Nanobody recognition of ribosomal protein S17e

A methionine projected from a helix of the target, 30S ribosomal protein S17e from Nitrososphaerota, into a cluster of hydrophobic side chains on the starting nanobody. All structures and outcomes here were computed, so statements about binding describe modelled interfaces that no experiment has checked.

Target sequence: MNRIKRISTELLQKYPDRFGLEFDANKKALNDLAVVRSKVLRNELAGYITAHLRKQEAQAKASMAAAAGETEEEQESEEEAEE

Starting nanobody: QVQLQESGGGLVQAGGSLRLSCAASGRTDSIEWVGWFRQAPGKEREFVAAISWDGPISYDADSVKGRFAISRDNAKNTVYLQMNSLKPEDTAVYYCAAMVITDDDGRDRVEFYWGQGTQVTVSS

This is the structural model for those sequences.
């Protein structure tokens, strides 16, 4: 298992409301929490966390659109061009 | 199981404001996202806004952007929709829905639990 993925998963589980969709804000949050001393590792974690949360938002958007009864499940899909 | 109860609907003049509440009960630890939807007579149900249950991520539909704001109070297991600068075309029944993801057999399954809806009527 990738070290960055494992650590990011633990941080998201322990601090679920401290991170968001913006890289710089996530990097600041990691710095403020002082749980990782390496700047290189903090940058990698911030990148991974940001990408992970953006993917979750995109998946939620697709599910919410289907629940609204537009293109109901996205086997195809014009409307959800962003995956 | 998740149960949702909307409140706060009513009649309001155009340009006015209203705040809807969505109180969650039951297995609230299984909720991933809460969304607001609305349905006007004769129209399809449309997405309005959503917020992640445990985090500060939220987004809203372009039709309400800048006018509506979704927020959450985890101590009360409640999600709010603040509606400002209301227009007659915002008239609809508003529903909250909880999105739950279960991971069984290596496959993610998305389920939605819906409230009964609350009427919002905006007079001109």
């Amino acid at each position: 298992m990738n070290r960055i993925k494992r650590i990011s998963t633990e941080l998201l589980q322990k601090y679920p409301d401290r991170f968001g969709l913006e890289f710089d804000a996530n990097k600041k949050a990691l710095n403020d929490l002082a749980v990782v001393r390496s700047k290189v590792l903090r940058n990698e974690l911030a990148g991974y966390i940001t990408a992970h949360l953006r993917k979750q938002e995109a998946q939620a958007k697709a599910s919410m659109a289907a629940a609204a009864g537009e293109t109901e499940e996205e086997q195809e899909s014009e409307e959800e061009a962003e995956e | 199981q998740v149960q949702l109860q909307e409140s706060g609907g009513g009649l309001v003049q155009a340009g006015g404001s209203l705040r809807l509440s969505c109180a969650a009960s039951g297995r609230t630890d299984s909720i991933e996202w809460v969304g607001w939807f609305r349905q006007a007579p004769g129209k399809e149900r449309e997405f309005v806004a959503a917020i992640s249950w445990d985090g500060p991520i939220s987004y809203d539909a372009d039709s309400v952007k800048g006018r509506f704001a979704i927020s959450r109070d985890n101590a009360k297991n409640t999600v709010y929709l603040q509606m400002n600068s209301l227009k007659p075309e915002d008239t609809a029944v508003y529903y909250c829905a909880a999105m739950v993801i279960t991971d069984d057999d290596g496959r993610d399954r998305v389920e939605f639990y819906w409230g009964q809806g609350t009427q919002v009527t905006v007079s001109s």

Residues are numbered sequentially along each chain, without an antibody scheme. The methionine, target Met64, met the binder's Phe37, Phe47, Met99 and Phe112, while CDR2 reached toward the target loop around Asp17. Each round swapped binder residues in the working design, the best so far, and was compared with it.

Round 1. Tyr59 in CDR2, which rested against target Lys61, was changed to Asn. The swap was expected to hurt binding badly, and no reliable pose emerged. The short amide probably could not replace the ring's cover over the lysine's hydrocarbon stem.

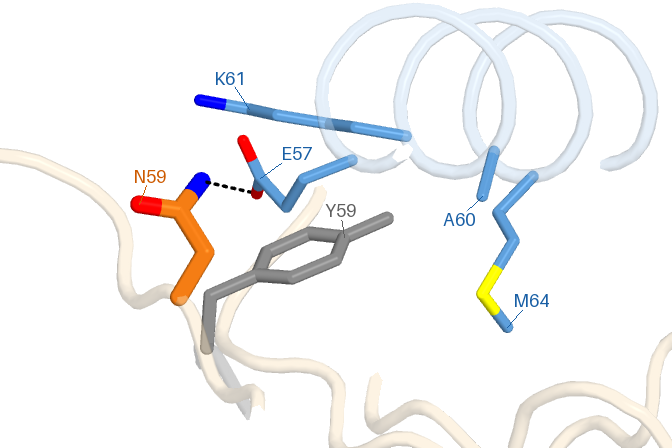
Tyr59 to Asn near target Glu57, Ala60, Lys61 and Met64, with the old side chain gray, the new one orange and the target blue. In every panel, a dashed line is a polar contact in that particular model; the text goes by what most predictions agree on, which may be fewer bonds.

Round 2. Asp54 in CDR2, which grazed target Pro16 and Asp17, became Ser. Predicted binding was essentially unchanged, and the swap was not kept. Serine settled against Pro16, suggesting that this position had little need of a charge.

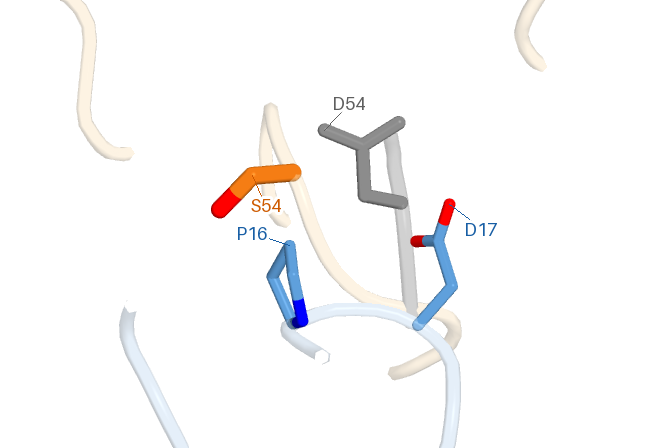
Asp54 to Ser beside target Pro16 and Asp17.

Round 3. CDR2 took Asp54 to Ser, Gly55 to Ala, Pro56 to Leu and Ile57 to Leu. The first two had brushed target Pro16 and Asp17, the proline lay on Asp17, and the isoleucine met Leu21, Leu53 and Glu57. The set was expected to make little difference and was dropped. Binder Leu56 added target Phe19 and Leu53, but Leu57 retained only Leu21, so gains may have offset losses.

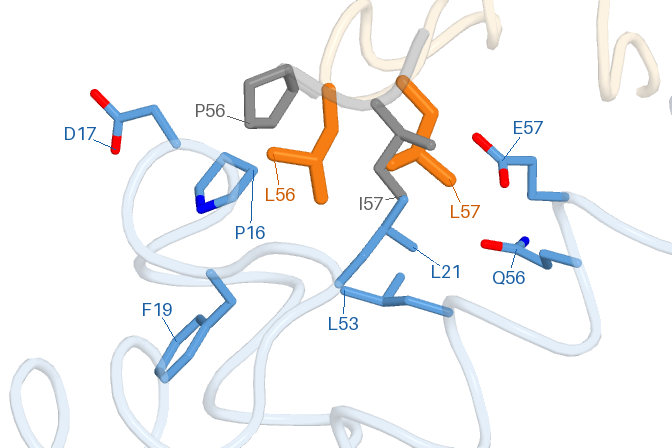
Pro56 to Leu and Ile57 to Leu near target Asp17, Phe19, Leu21 and Leu53.

Round 4. The swaps were Trp33 to Asn in CDR1, with Asp54 to Tyr, Gly55 to Asn and Tyr59 to Glu. The tryptophan had covered target Glu57 and Ala60, the tyrosine Lys61, and the others had skimmed Pro16 and Asp17. Together they were expected to hurt severely, leaving no dependable pose. Stripping both aromatic rings from the helix was a plausible cause.

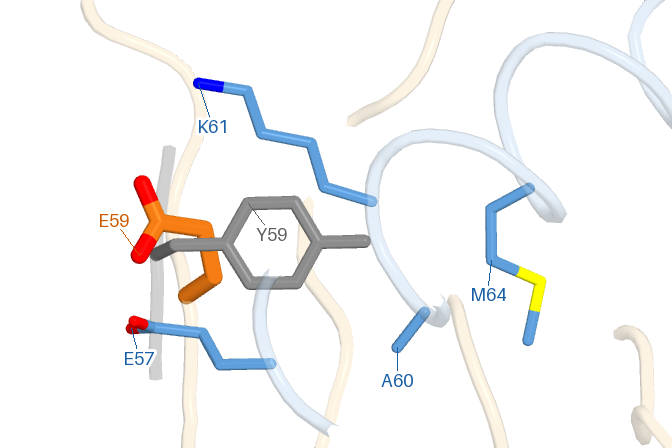
Tyr59 to Glu near target Glu57, Ala60, Lys61 and Met64.

Round 5. Gly35 to Ala in CDR1 accompanied Gly55 to Leu, Ser58 to Gly and Tyr59 to Gly. The first three had lightly touched target Met64, the Pro16 loop and Glu57, respectively, while the tyrosine leaned on Lys61. This combination was expected to hurt, and it could not be placed with confidence. Loss of the tyrosine was again a suspect, though not isolated.

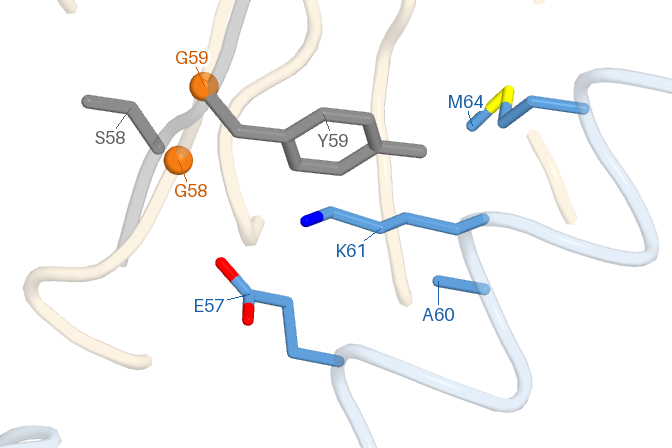
Ser58 to Gly and Tyr59 to Gly near target Glu57 and Lys61.

Round 6. Gly55 to Ala and Pro56 to Thr, both beside target Asp17, came with Asp108 to Ser at a CDR3 position without steady contact. These were expected to help, and all entered the working design. Thr56 hydrogen-bonded to the backbone of target Pro16 and met Leu53, while Ser108 grazed target Glu78. Binder Trp33 and Ile57 also reached target Gln56. The new hydroxyl and reduced negative charge near the target's acidic tail may both have contributed.

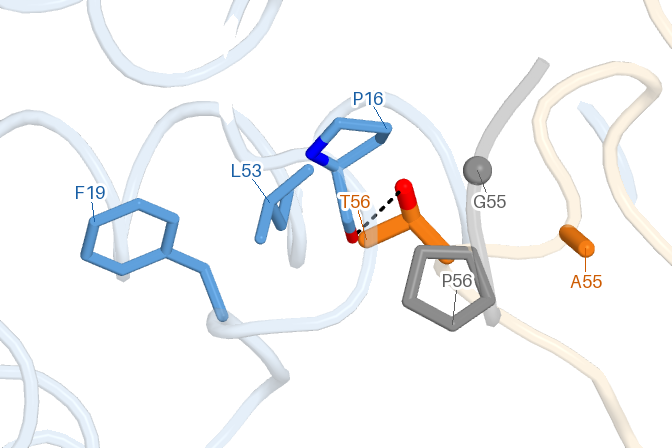
Gly55 to Ala and Pro56 to Thr near target Pro16, Phe19 and Leu53.

Round 7. Trp33, now spanning target Gln56, Glu57 and Ala60, was changed to Tyr. The swap was expected to hurt greatly, with no trustworthy pose. In this setting, the smaller ring perhaps covered too little of the helix.

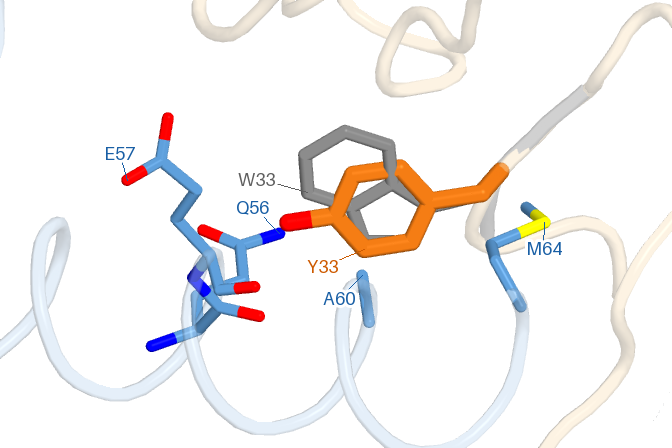
Trp33 to Tyr near target Gln56, Glu57 and Ala60.

Round 8. Trp33 to Tyr, at that same helical patch, was combined with Glu32 to Ala in CDR1 and Asp104 to Glu in CDR3, neither acid having had a steady partner. Heavy harm to binding was again expected, and the pose was uncertain. The added swaps apparently did not compensate for the tryptophan.

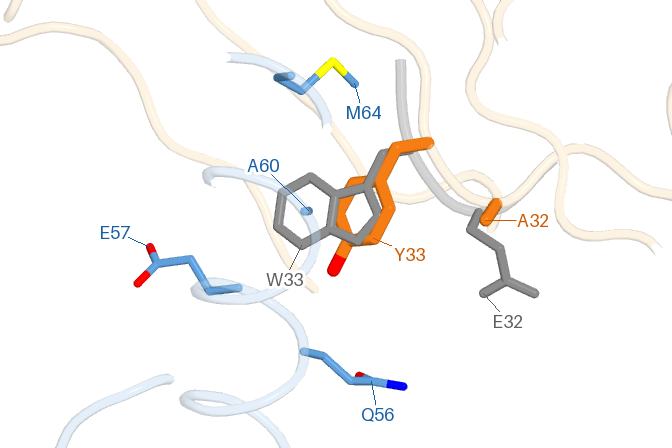
Glu32 to Ala and Trp33 to Tyr near target Gln56, Glu57 and Ala60.

Round 9. Trp33 to Tyr was joined by Asp54 to Ser and, in CDR3, Asp103 to Tyr and Val110 to Ile. The tryptophan had covered target Gln56, Glu57 and Ala60, Asp54 lay on Pro16, Asp103 had no lasting partner, and Val110 skimmed Ser63. The set was expected to help and became the working design.

The pose shifted: Tyr33 rested on target Ala60, Ile110 met Gln59 and Ser63, and Glu32 hydrogen-bonded to Gln56. Binder Ala55 now bonded to the target's Pro16 backbone, and Thr56 to that of Phe19. The new seating may have accommodated Tyr33, but no single swap could be credited.

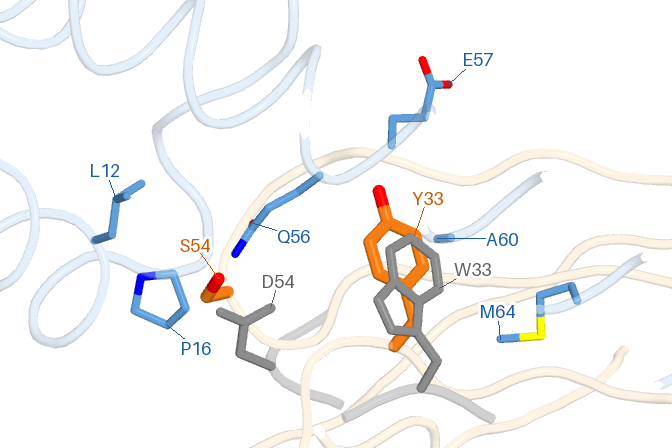
Trp33 to Tyr and Asp54 to Ser near target Leu12, Pro16, Gln56 and Ala60.

Round 10. Tyr33 to Thr, Ala55 to Leu, Thr56 to Phe and, in CDR3, Phe112 to Met came together. In order, the old residues had met target Ala60; Pro16 and Leu53; Asp17 and Phe19; and Ser63, Met64 and Ala67. The changes were expected to hurt badly and gave no credible pose. They may have crowded the target loop while thinning cover on the helix.

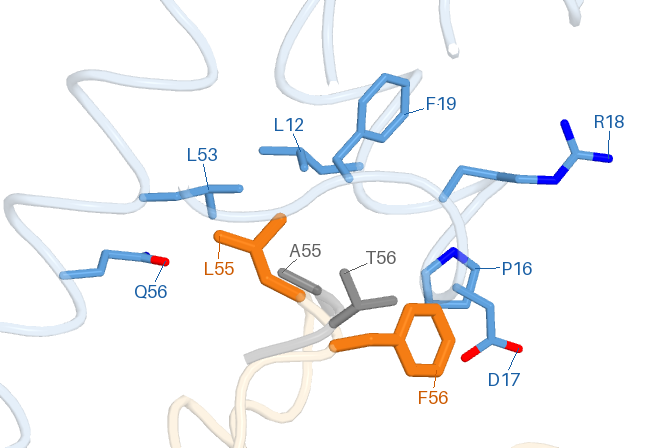
Ala55 to Leu and Thr56 to Phe near target Pro16, Asp17, Phe19 and Leu53.

Round 11. The swaps were Gly35 to Trp, Thr56 to Val, Ile57 to Thr and Ile110 to Ala. The glycine had grazed target Met64 and the threonine bonded to Phe19; Ile57 lay against Gly20, Leu21, Leu53 and Glu57, and Ile110 against Gln59 and Ser63. The set was expected to hurt sharply, and no convincing pose resulted. Added bulk, a missing hydroxyl or reduced hydrophobic packing could each have mattered.

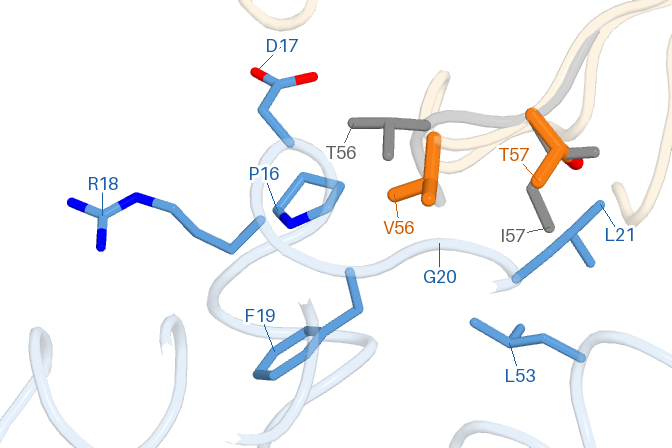
Thr56 to Val and Ile57 to Thr near target Phe19, Gly20, Leu21 and Leu53.

Round 12. Gly35 to Asp and Tyr59 to Leu accompanied Glu111 to Asp and Phe112 to Leu in CDR3. The glycine had skimmed target Met64, the tyrosine engaged Ala60 and Lys61, the glutamate had no steady partner, and the phenylalanine covered Ser63, Met64 and Ala67. Expected binding stayed about level, so the working design stood. The pose was different, with Asp35 salt-bridged to target Arg54, Leu59 on Leu21, Arg54 and Glu57, and Leu112 on Phe23 and Asp24. This therefore did not show that leucines could replace the rings in the previous pose.

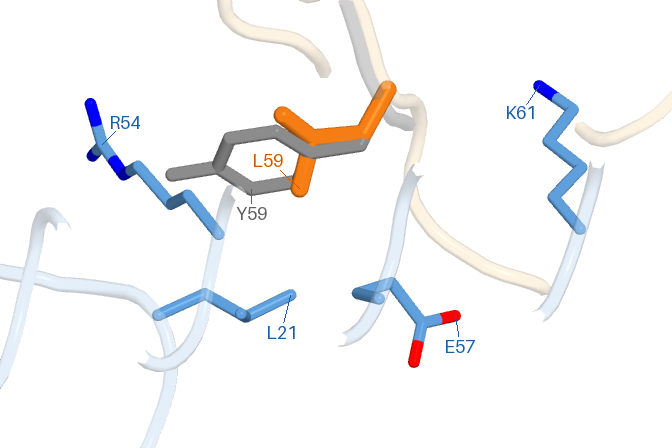
Tyr59 to Leu near target Leu21, Arg54, Glu57 and Lys61.

Round 13. Ile101 in CDR3, in faint contact with target Gln59, became Lys. The swap was expected to help and was carried forward. Lysine formed a salt bridge with target Glu79, its long, positive side chain apparently suiting the acidic tail. Binder Glu32 also settled against target Gln56, while Ile110 left Ser63.

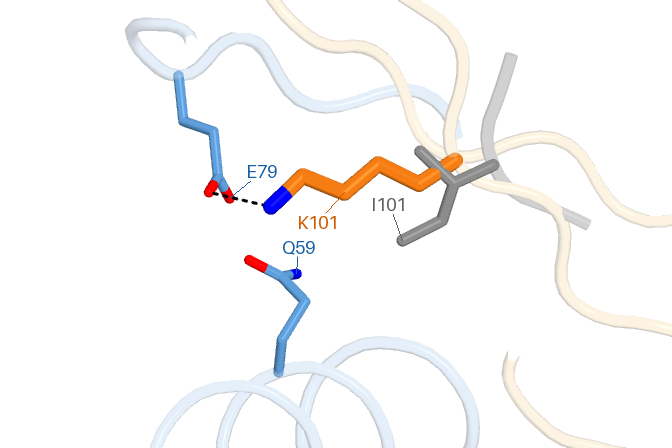
Ile101 to Lys near target Gln59 and Glu79.

Round 14. Thr56 to Trp came with Lys101 to Asn and Gly106 to His in CDR3. The old residues had engaged target Asp17 and Phe19, Glu79, and the Ala81 backbone, respectively. Jointly, the swaps were expected to hurt. Trp56 kept the backbone pairing with target Phe19 but lost the side-chain bond, Asn101 traded the salt bridge for a hydrogen bond to Gln59, and His106 disengaged. Both loop and tail were probably held less well.

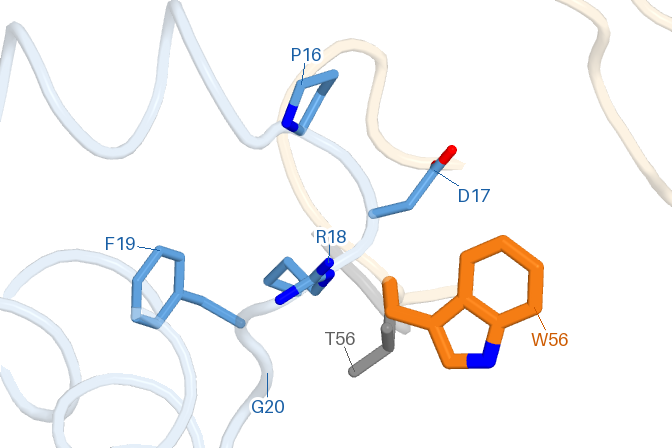
Thr56 to Trp near target Pro16, Asp17 and Phe19.

Round 15. Glu32, which lay against target Gln56, was changed to Ala. This was expected to hurt. Alanine made no steady contact, presumably being too short to reach the glutamine.

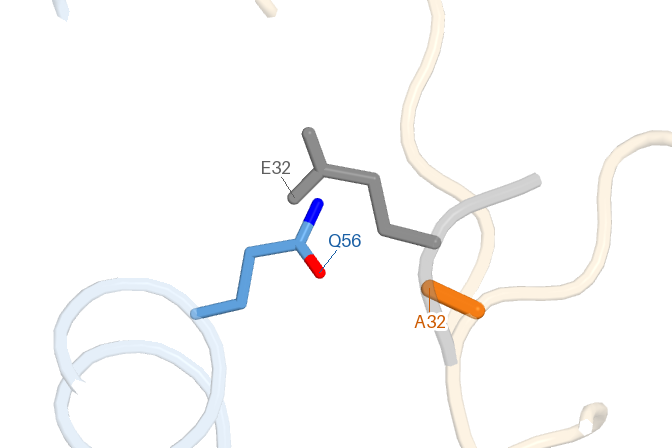
Glu32 to Ala beside target Gln56.

Round 16. Val34 in CDR1, only brushing target Met64, became Pro. The prediction was that this would hurt greatly. Proline made no lasting contact, but so small a loss hardly explained the result; it may have distorted the strand supporting Tyr33.

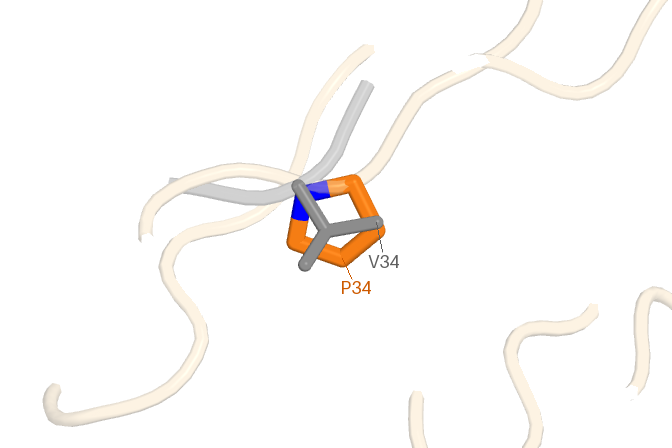
Val34 to Pro, with no target residue close enough to be drawn.

The best design overall came from round 13 and retained the swaps of rounds 6 and 9. It was predicted to bind far better than the start, with moderate confidence in its interface.

Final nanobody: QVQLQESGGGLVQAGGSLRLSCAASGRTDSIEYVGWFRQAPGKEREFVAAISWSATISYDADSVKGRFAISRDNAKNTVYLQMNSLKPEDTAVYYCAAMVKTYDDGRSRIEFYWGQGTQVTVSS

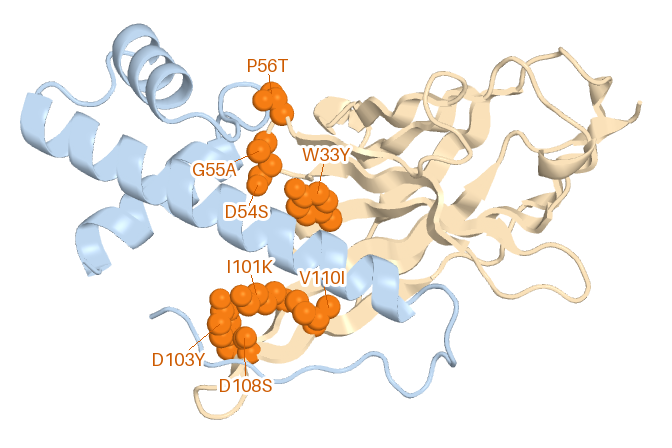
The final complex, with the target pale blue, the binder pale orange and side chains that differ from the start as orange spheres.

For this target, the predictions favored aromatic cover along the helix: binder Phe37, Phe47, Phe112 and Trp114 around target Met64 and Ala67, Tyr59 on Lys61, and a ring at binder position 33 over Ala60. Tyrosine served there only with accompanying swaps, and Glu32 supplied useful reach to target Gln56. At the target's Pro16 to Leu21 loop, they favored compact Ala55 and Thr56 bonding to the backbone, beside hydrophobic Ile57, although these were never tested singly. The acidic tail suited positive side chains, most clearly Lys101 at target Glu79, with Arg107 pairing with Glu78. The predictions argued against proline at binder position 34, alanine at 32, small polar residues at 59, and combinations that stripped aromatic cover or removed the Thr56 hydroxyl.